Antibody Fv variants against a Pseudodesulfovibrio cofactor biosynthesis protein

A methionine on a target helix stood out at this site, surrounded in the starting model by side chains from both antibody chains. The target was the dinitrogenase iron-molybdenum cofactor biosynthesis domain-containing protein from Pseudodesulfovibrio, possibly a single domain of it. Nothing was measured: all structures were predicted, and each outcome came from comparing computed assessments of their interfaces.

Target sequence: MELCIAGYQNRVATLLETATELRLYSLEEKDVVASGMTAMPTAGACALPSYLKAMGVDIVICGGLGKAAKDGFEAMGIQVIPWVKGPIEGVLTAYIEDSMDRMIMPGRSATTAF

Starting Fv: VH: QVQLQESGPGLVKPSETLSLTCTVSGFSDPHATTHWVRQAPGKGLEWLGVIARDGVAFYNTPFTSRLTISVDTSKNQFSLKLSSVTAADTAVYYCARLKSFAFEHWGQGTLVTVSS VL: EIVLTQSPDFQSVTPKEKVTITCRASQSVFRFLHWYQQKPDQSPKLLIKHGSRLESGIPSRFSGSGSGTDFTLTINSLEAEDAATYYCQQNNQLPFTFGQGTKLEIK

This is the structural model for those sequences.
């Protein structure tokens, strides 16, 4: 399982397009077996689905995103977990423990941004 | 344990199409990507492209017009076709799998010679 | 595209010596840089991932360091079986690229 968290200053970026760091994690069961950080592609969030697909990423965790970005990930078969908030380390822990509900922005899961 | 093996003809005539198959055996992550890398005799490694198991592929810029990478999931086989070959395409061709963001598993490689 | 430049291209070394190989990236690759060993007529073998993480089964005399643009592979107390060509490789950005290689020979 390979996971990406789109971040800003050690937190999930409020909007995907404003992310300045991508945290990549390789998980086996509940263990982090590899991790790394890189920057958003120079072309911006529109280039992200291709890069993450080539890296074998299964899931992207982010804040808000537009329909074009969501469609881009879906076209690549990458699952999107949107409207997430909080420190990246806490979000990773919540994902591993299957407790992501506490990391979702209030009211945003009921509102389509697509 | 994952094992990869390249196969195909060792000799290809100039202007023809080079065609290779990478067979993957053993248990593997269904989301892992398969990459093709080549090495001309006495030269370094050159990344050619990548394919995911769902058939999505990306190519190195010099090869976008000549290279096709495909997958047959029923046979766990990944194919490479390189058209309009010249002597510059003579190389050992490897398939490799990216896991934990590094090339952990490599095939044995197969030499393809482009000659008249 | 990101160019990786290794140094030296070639080195003849005596067993038990310490060997240092460098890789310089033309722009930051953060820690998405990996080291491979290739012996004659063999496939590349992963040694070090993410700049410094030793792959399972690789002897502890191998180590890696660096981040950003400057990376180093170190072999402490070289052994005869370490005669090989060593490559750095980045996957911080498409296309993925390799350094030109460093060939080590034993005197």

Residues were numbered sequentially along each chain, without an antibody numbering scheme. The methionine, target M55, lay against heavy-chain L98 and F101 and light-chain F32, N91 and F96. Heavy-chain CDR-H2 covered the neighbouring helical surface at target S50, K53, A54 and M76, while light-chain CDR-L1 lay along the strand containing target G36, M37 and T38. Each round was built on and compared with the template, meaning the best design up to that point.

Round 1. Heavy-chain S100A left predicted affinity about the same. The serine, in CDR-H3, had formed a hydrogen bond with target S26, whereas alanine only grazed target E2, S26 and A34. The salt bridge between heavy-chain K99 and target E28 also disappeared. These polar links apparently contributed little, perhaps because water could satisfy the same groups. The starting design remained the template.

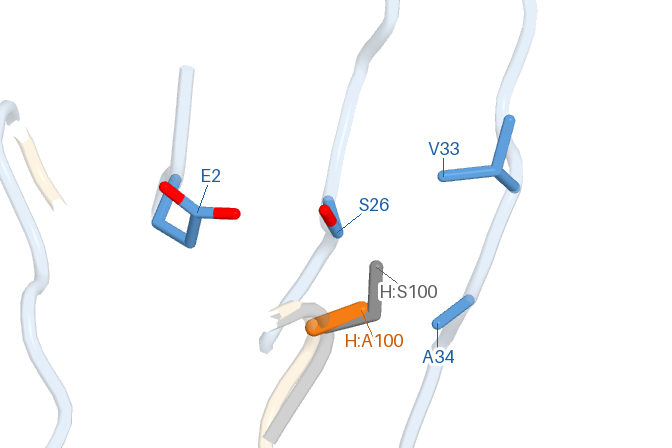
Heavy-chain S100A near target E2, S26, V33 and A34, with the old side chain in gray, the new one in orange and target residues in blue. The close-ups each come from a single predicted structure, whose polar contacts are dashed; the description keeps to bonds found in a majority of the models.

Round 2. With light-chain N91S, predicted binding was stronger. In CDR-L3, the asparagine had rested against target M55 and made a backbone hydrogen bond to target Y51; serine hardly reached M55. The antibody shifted, bringing heavy-chain H31, D54 and V56 against target G77, M76 and S50, respectively. Heavy-chain H31 left target D58, and heavy-chain T33 lost its hydrogen bond to the backbone of target A54. Since serine made so little contact itself, its smaller size may have allowed a better overall fit. This variant became the template.

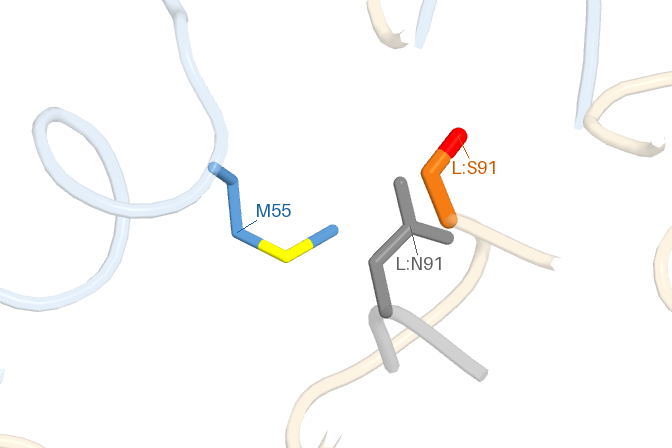
Light-chain N91S beside target M55.

Round 3. Light-chain F96Y lowered predicted affinity. This CDR-L3 phenylalanine had pressed against target M55, a contact that tyrosine all but lost, and a new contact between heavy-chain F101 and target L24 did not compensate. The added hydroxyl was probably hard to accommodate beside a nonpolar methionine, since burying such a group without a partner is costly. The template kept phenylalanine.

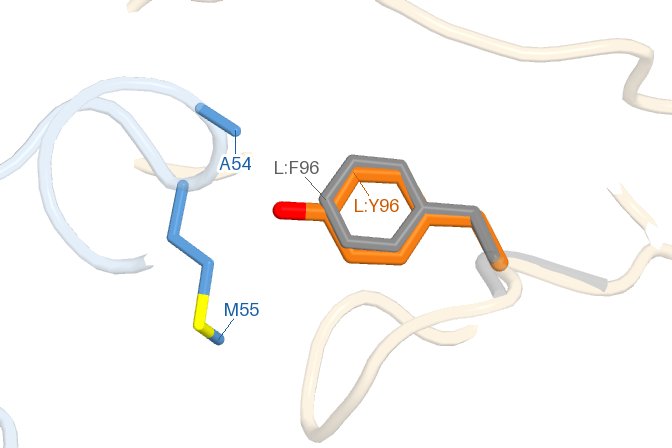
Light-chain F96Y with target A54 and M55.

Round 4. Predicted binding was far weaker after light-chain F32S. The CDR-L1 ring had covered target L24, S35 and G36 on the strands. Serine instead formed a hydrogen bond with the backbone of target M37, and the pose moved. Light-chain F30 lost target G36, while heavy-chain H31 regained its hydrogen bond to target D58 and heavy-chain F101 reached target L24. A polar side chain may have suited this patch poorly, even with a hydrogen bond available. The substitution was dropped.

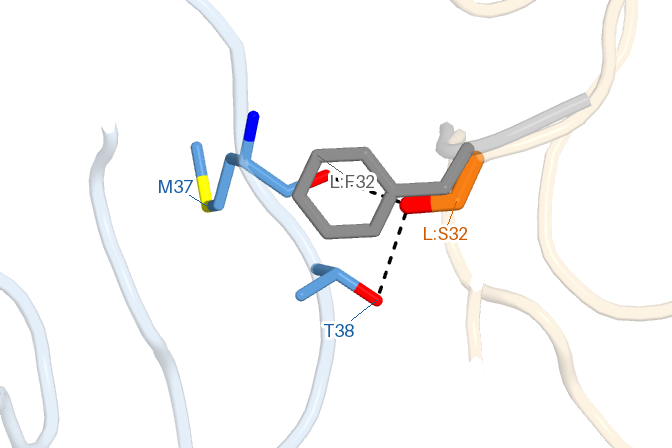
Light-chain F32S near target M37 and T38, with the old binder superimposed on the new pose.

Round 5. Heavy-chain T33E and A52S together made no appreciable difference to predicted affinity. In CDR-H1, glutamate replaced a threonine that had only skimmed target K53 and A54, and it formed a salt bridge with K53. In CDR-H2, serine leaned on that lysine, where alanine had touched target S50. Heavy-chain H31 added a backbone hydrogen bond to target K53, but heavy-chain D54 lost target M76. The cost of stripping water from the charged groups may have offset their attraction. Neither substitution was kept.

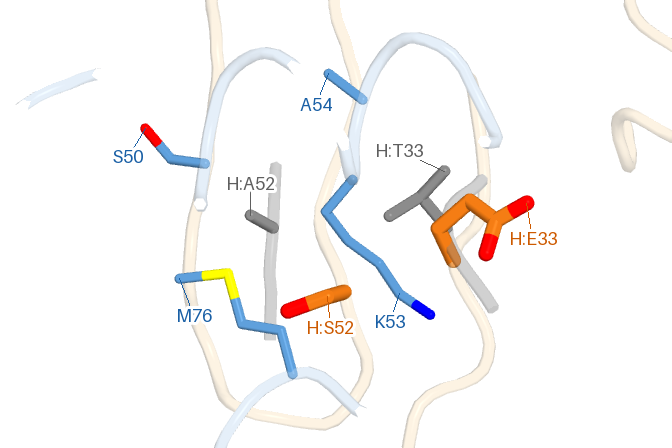
Heavy-chain T33E and A52S among target S50, K53, A54 and M76.

Round 6. Light-chain R53K was about level with the template in predicted binding. Both arginine and lysine formed a salt bridge from CDR-L2 to target E28, and the variant added a hydrogen bond between heavy-chain S100 and target E2. Either positive side chain seemed adequate opposite E28, and arginine stayed.

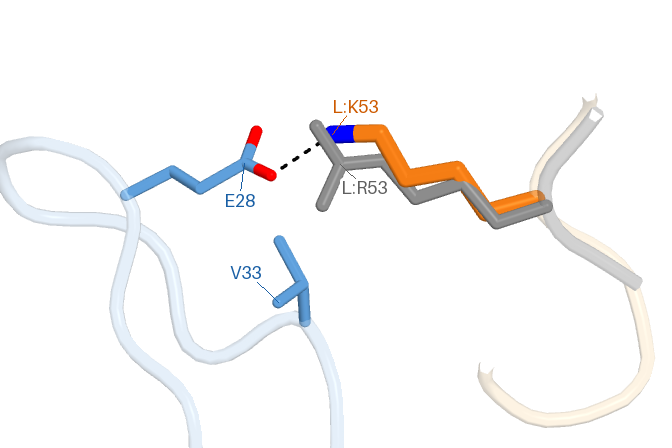
Light-chain R53K with target E28 and V33.

Round 7. After light-chain F32A, predicted affinity was roughly unchanged. The ring's contacts with target L24, S35 and G36 gave way to a contact with target T38 and a backbone-to-backbone hydrogen bond with target M37. As the antibody repositioned, heavy-chain H31 moved from target G77 to target E2 and D58, and heavy-chain D54 and V56 lost their contacts with target M76 and S50, respectively. Loss of the ring alone therefore could not explain round 4, which suggested that serine's hydroxyl was the liability, although both pose changes complicated the comparison. The template was retained.

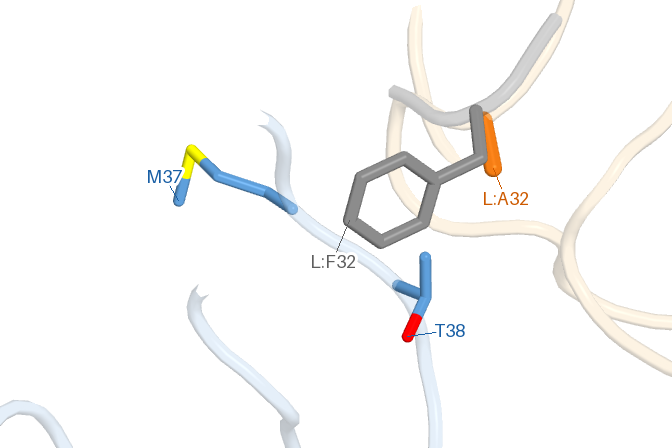
Light-chain F32A near target M37 and T38, with the old binder overlaid on the new pose.

Round 8. Heavy-chain H31N had little effect on predicted binding. The CDR-H1 histidine had lain against target M76 and G77, with a hydrogen bond to the M76 backbone. Asparagine bonded instead to target K53, through both backbone and side chain. One set of interactions apparently stood in for the other, and the substitution was not carried forward.

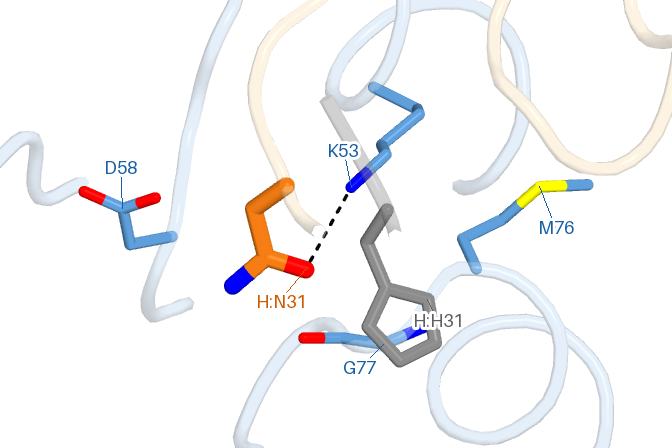
Heavy-chain H31N with target K53, D58, M76 and G77, the old binder being superimposed on the new pose.

Round 9. Combining heavy-chain H31Y with light-chain Q93F gave higher predicted affinity. Tyrosine stayed against target M76 and G77 without histidine's hydrogen bond. In CDR-L3, phenylalanine settled on target T38, where glutamine had only brushed target T38, Y51 and M55. Heavy-chain R53 also gained contact with target M76, and heavy-chain F101 with target L24. Broad aromatic faces may have covered these surfaces better, but neither substitution was tested alone, so the gain could not be assigned. Both entered the template.

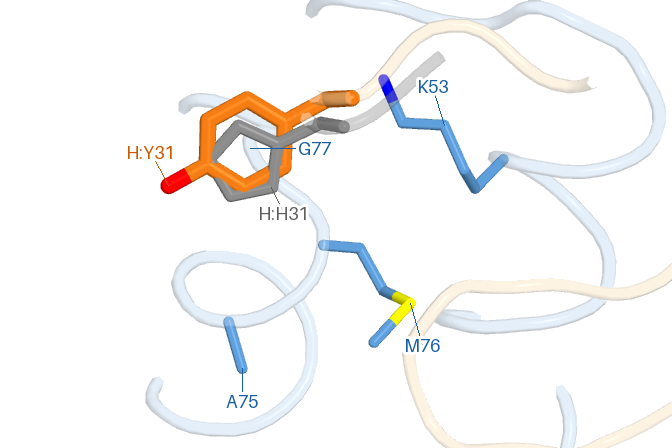
Heavy-chain H31Y near target K53, A75, M76 and G77.

Round 10. Heavy-chain V56I with light-chain F30Y left predicted binding much as it was. Isoleucine in CDR-H2 met target S50 as valine had, and tyrosine in CDR-L1 covered target G36 and M37 as phenylalanine had. The extra carbon and hydroxyl found no new partners, consistent with the flat result. The pair was set aside.

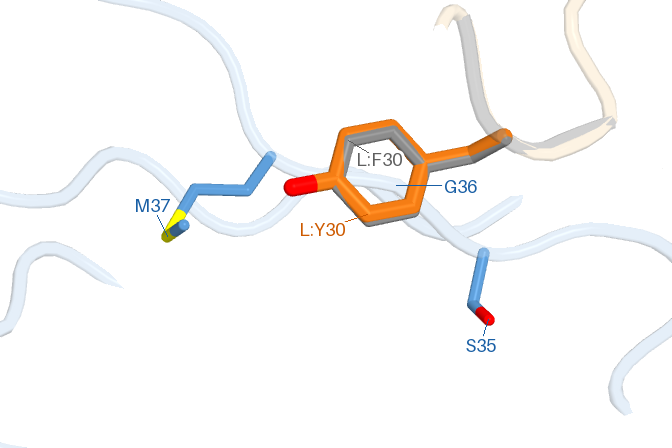
Light-chain F30Y alongside target S35, G36 and M37.

Round 11. Predicted affinity held steady with light-chain F30M. Methionine preserved the contacts with target G36 and M37 and extended to target S35, whose backbone formed a hydrogen bond with that of light-chain R31. A flexible nonpolar chain seemed to serve as well as a ring along this strand, though the added contacts brought no clear benefit. Phenylalanine remained in the template.

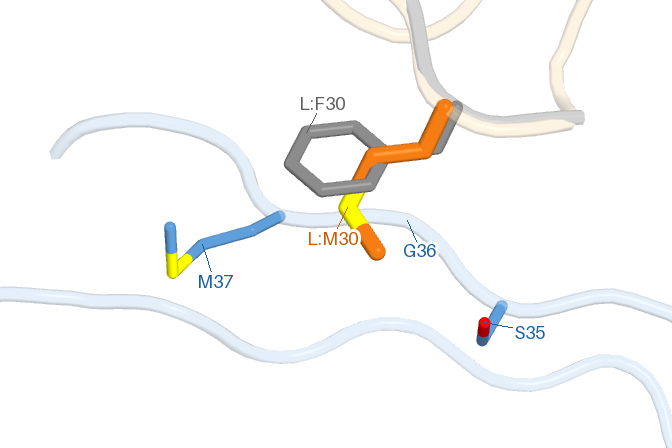
Light-chain F30M alongside target S35, G36 and M37.

Round 12. Heavy-chain V56I on its own produced no clear change in predicted binding. The residue still touched target S50. Elsewhere, heavy-chain H35 formed a hydrogen bond to the backbone of target A54, and heavy-chain V50 closed against the same alanine. As in round 10, the slightly larger branched side chain appeared to be merely tolerated, and it was not adopted.

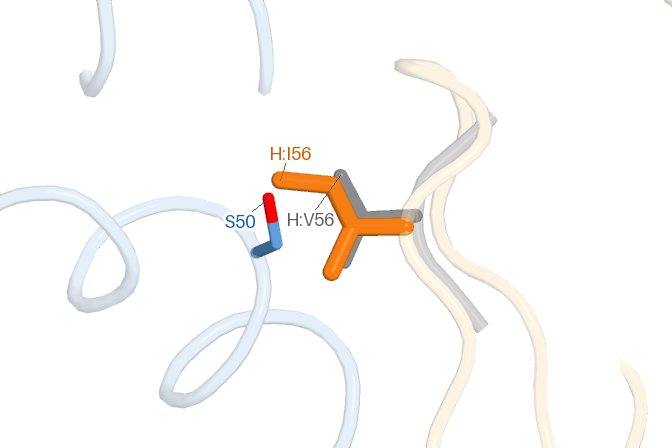
Heavy-chain V56I beside target S50.

Round 13. For heavy-chain Y31L, predicted affinity was similar to the template's. Leucine held target M76 but lost target G77, while heavy-chain H35 and V50 engaged target A54 as in round 12. An aromatic ring thus seemed unnecessary here, with an aliphatic side chain also a reasonable partner for methionine. Tyrosine was kept.

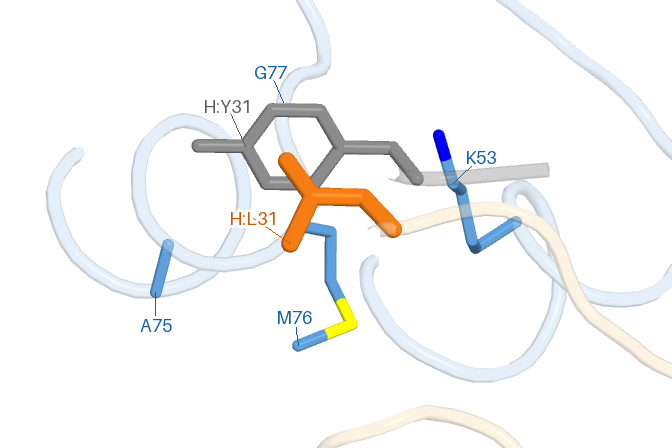
Heavy-chain Y31L near target K53, A75, M76 and G77.

Round 14. Heavy-chain A52Y weakened predicted binding. Alanine had sat against target S50, whereas tyrosine reached target K53 and M76. Its CDR-H2 neighbours lost ground: heavy-chain R53 and D54 both left target M76, and D54 lost its hydrogen bond to target S50. A new backbone hydrogen bond from heavy-chain Y31 to target K53 and a contact between heavy-chain V50 and target A54 did not make up for this. Because serine had been tolerated here in round 5, crowding by the large ring was the likely cause. The template kept alanine.

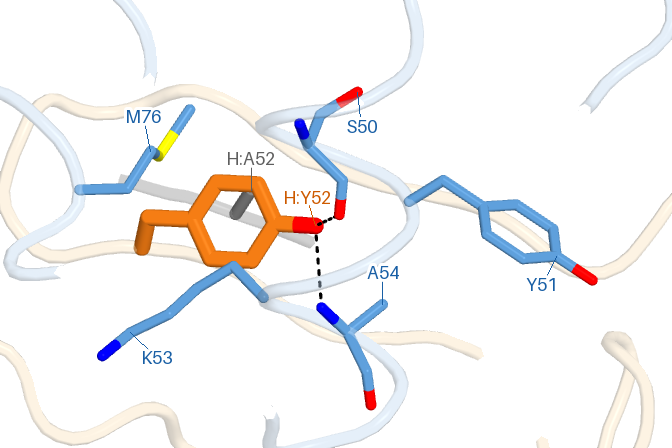
Heavy-chain A52Y among target S50, Y51, K53, A54 and M76.

Round 15. With heavy-chain F101H, predicted binding was essentially unchanged. The CDR-H3 phenylalanine had contacted target E2, L24, S26 and M55. Histidine stayed against target E2 and formed hydrogen bonds with it and with the backbone of target M55. The polar ring apparently recovered through hydrogen bonding what it gave up in nonpolar contact. The template did not change.

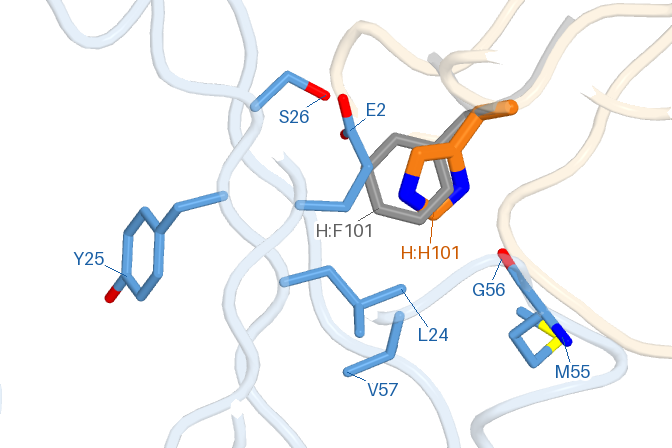
Heavy-chain F101H with nearby target residues, including E2, L24, S26 and M55.

Round 16. Light-chain F32L led to higher predicted affinity. Leucine kept the ring's contacts with target L24, S35 and G36, though not the one with target A34. Light-chain R31 gained a backbone-to-backbone hydrogen bond with target S35, and heavy-chain F101 exchanged target L24 for Y25. Leucine may have let the loop settle closer while preserving the nonpolar cover that alanine and serine lacked. The backbone bond was unlikely to be the whole explanation, since it had appeared without benefit in round 11. The variant became the template.

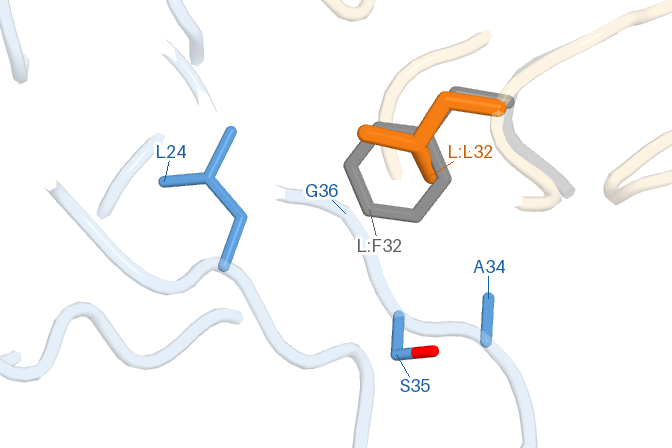
Light-chain F32L with target L24, A34, S35 and G36.

Round 17. Predicted binding was weaker when heavy-chain L98V and F101K were made together in CDR-H3. Leucine had reached target M55, but the shorter valine made no consistent contact. Lysine formed a salt bridge with target E2, lay along target L24 and M55, and bonded to the M55 backbone, while giving up the ring's contacts with target Y25 and S26. Light-chain L32 also lost target L24. Neither the salt bridge nor the separation of like charges on heavy-chain D29 and target D58 rescued the pair. Looser nonpolar packing was a plausible cause, but the two effects could not be separated. Both substitutions were dropped.

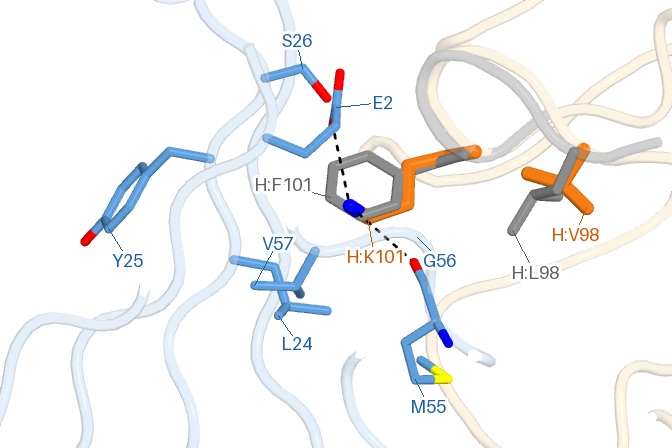
Heavy-chain L98V and F101K with nearby target residues, including E2, L24, Y25, S26 and M55.

The best design overall was the template from round 16, carrying heavy-chain H31Y and light-chain F32L, N91S and Q93F. Its predicted binding was far stronger than that of the start, and its interface was modelled with confidence.

Final Fv: VH: QVQLQESGPGLVKPSETLSLTCTVSGFSDPYATTHWVRQAPGKGLEWLGVIARDGVAFYNTPFTSRLTISVDTSKNQFSLKLSSVTAADTAVYYCARLKSFAFEHWGQGTLVTVSS VL: EIVLTQSPDFQSVTPKEKVTITCRASQSVFRLLHWYQQKPDQSPKLLIKHGSRLESGIPSRFSGSGSGTDFTLTINSLEAEDAATYYCQQSNFLPFTFGQGTKLEIK

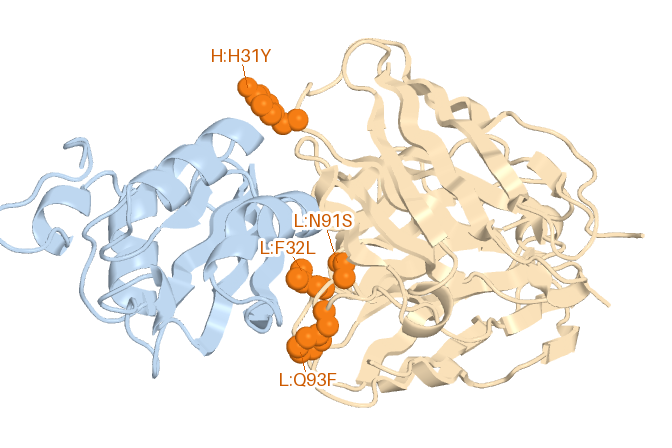
The whole final complex, with the target in pale blue, the binder in pale orange and side chains that differ from the start as orange spheres.

The predictions favored a nonpolar surround for target M55, supplied by heavy-chain L98 and F101 and light-chain L94 and F96, with a small serine nearby at light-chain 91. Along the target strands, they favored leucine at light-chain 32 and accepted an aromatic residue or methionine at light-chain 30. Light-chain F93 on target T38 and heavy-chain Y31 on target M76 and G77 were favored as a pair, although leucine could replace the tyrosine. Near target S50, a small residue at heavy-chain 52 appeared to leave room for the hydrogen bond from heavy-chain D54, and valine or isoleucine served at heavy-chain 56. Arginine or lysine suited light-chain 53 opposite target E28, and histidine was an acceptable ring at heavy-chain 101.

The predictions argued most strongly against serine at light-chain 32, and also against tyrosine at light-chain 96 or heavy-chain 52 and the pairing of heavy-chain V98 with K101. Added salt bridges and hydrogen bonds did not reliably raise predicted affinity; the favored designs appeared to depend more on side chains whose size and nonpolar surface fitted the target.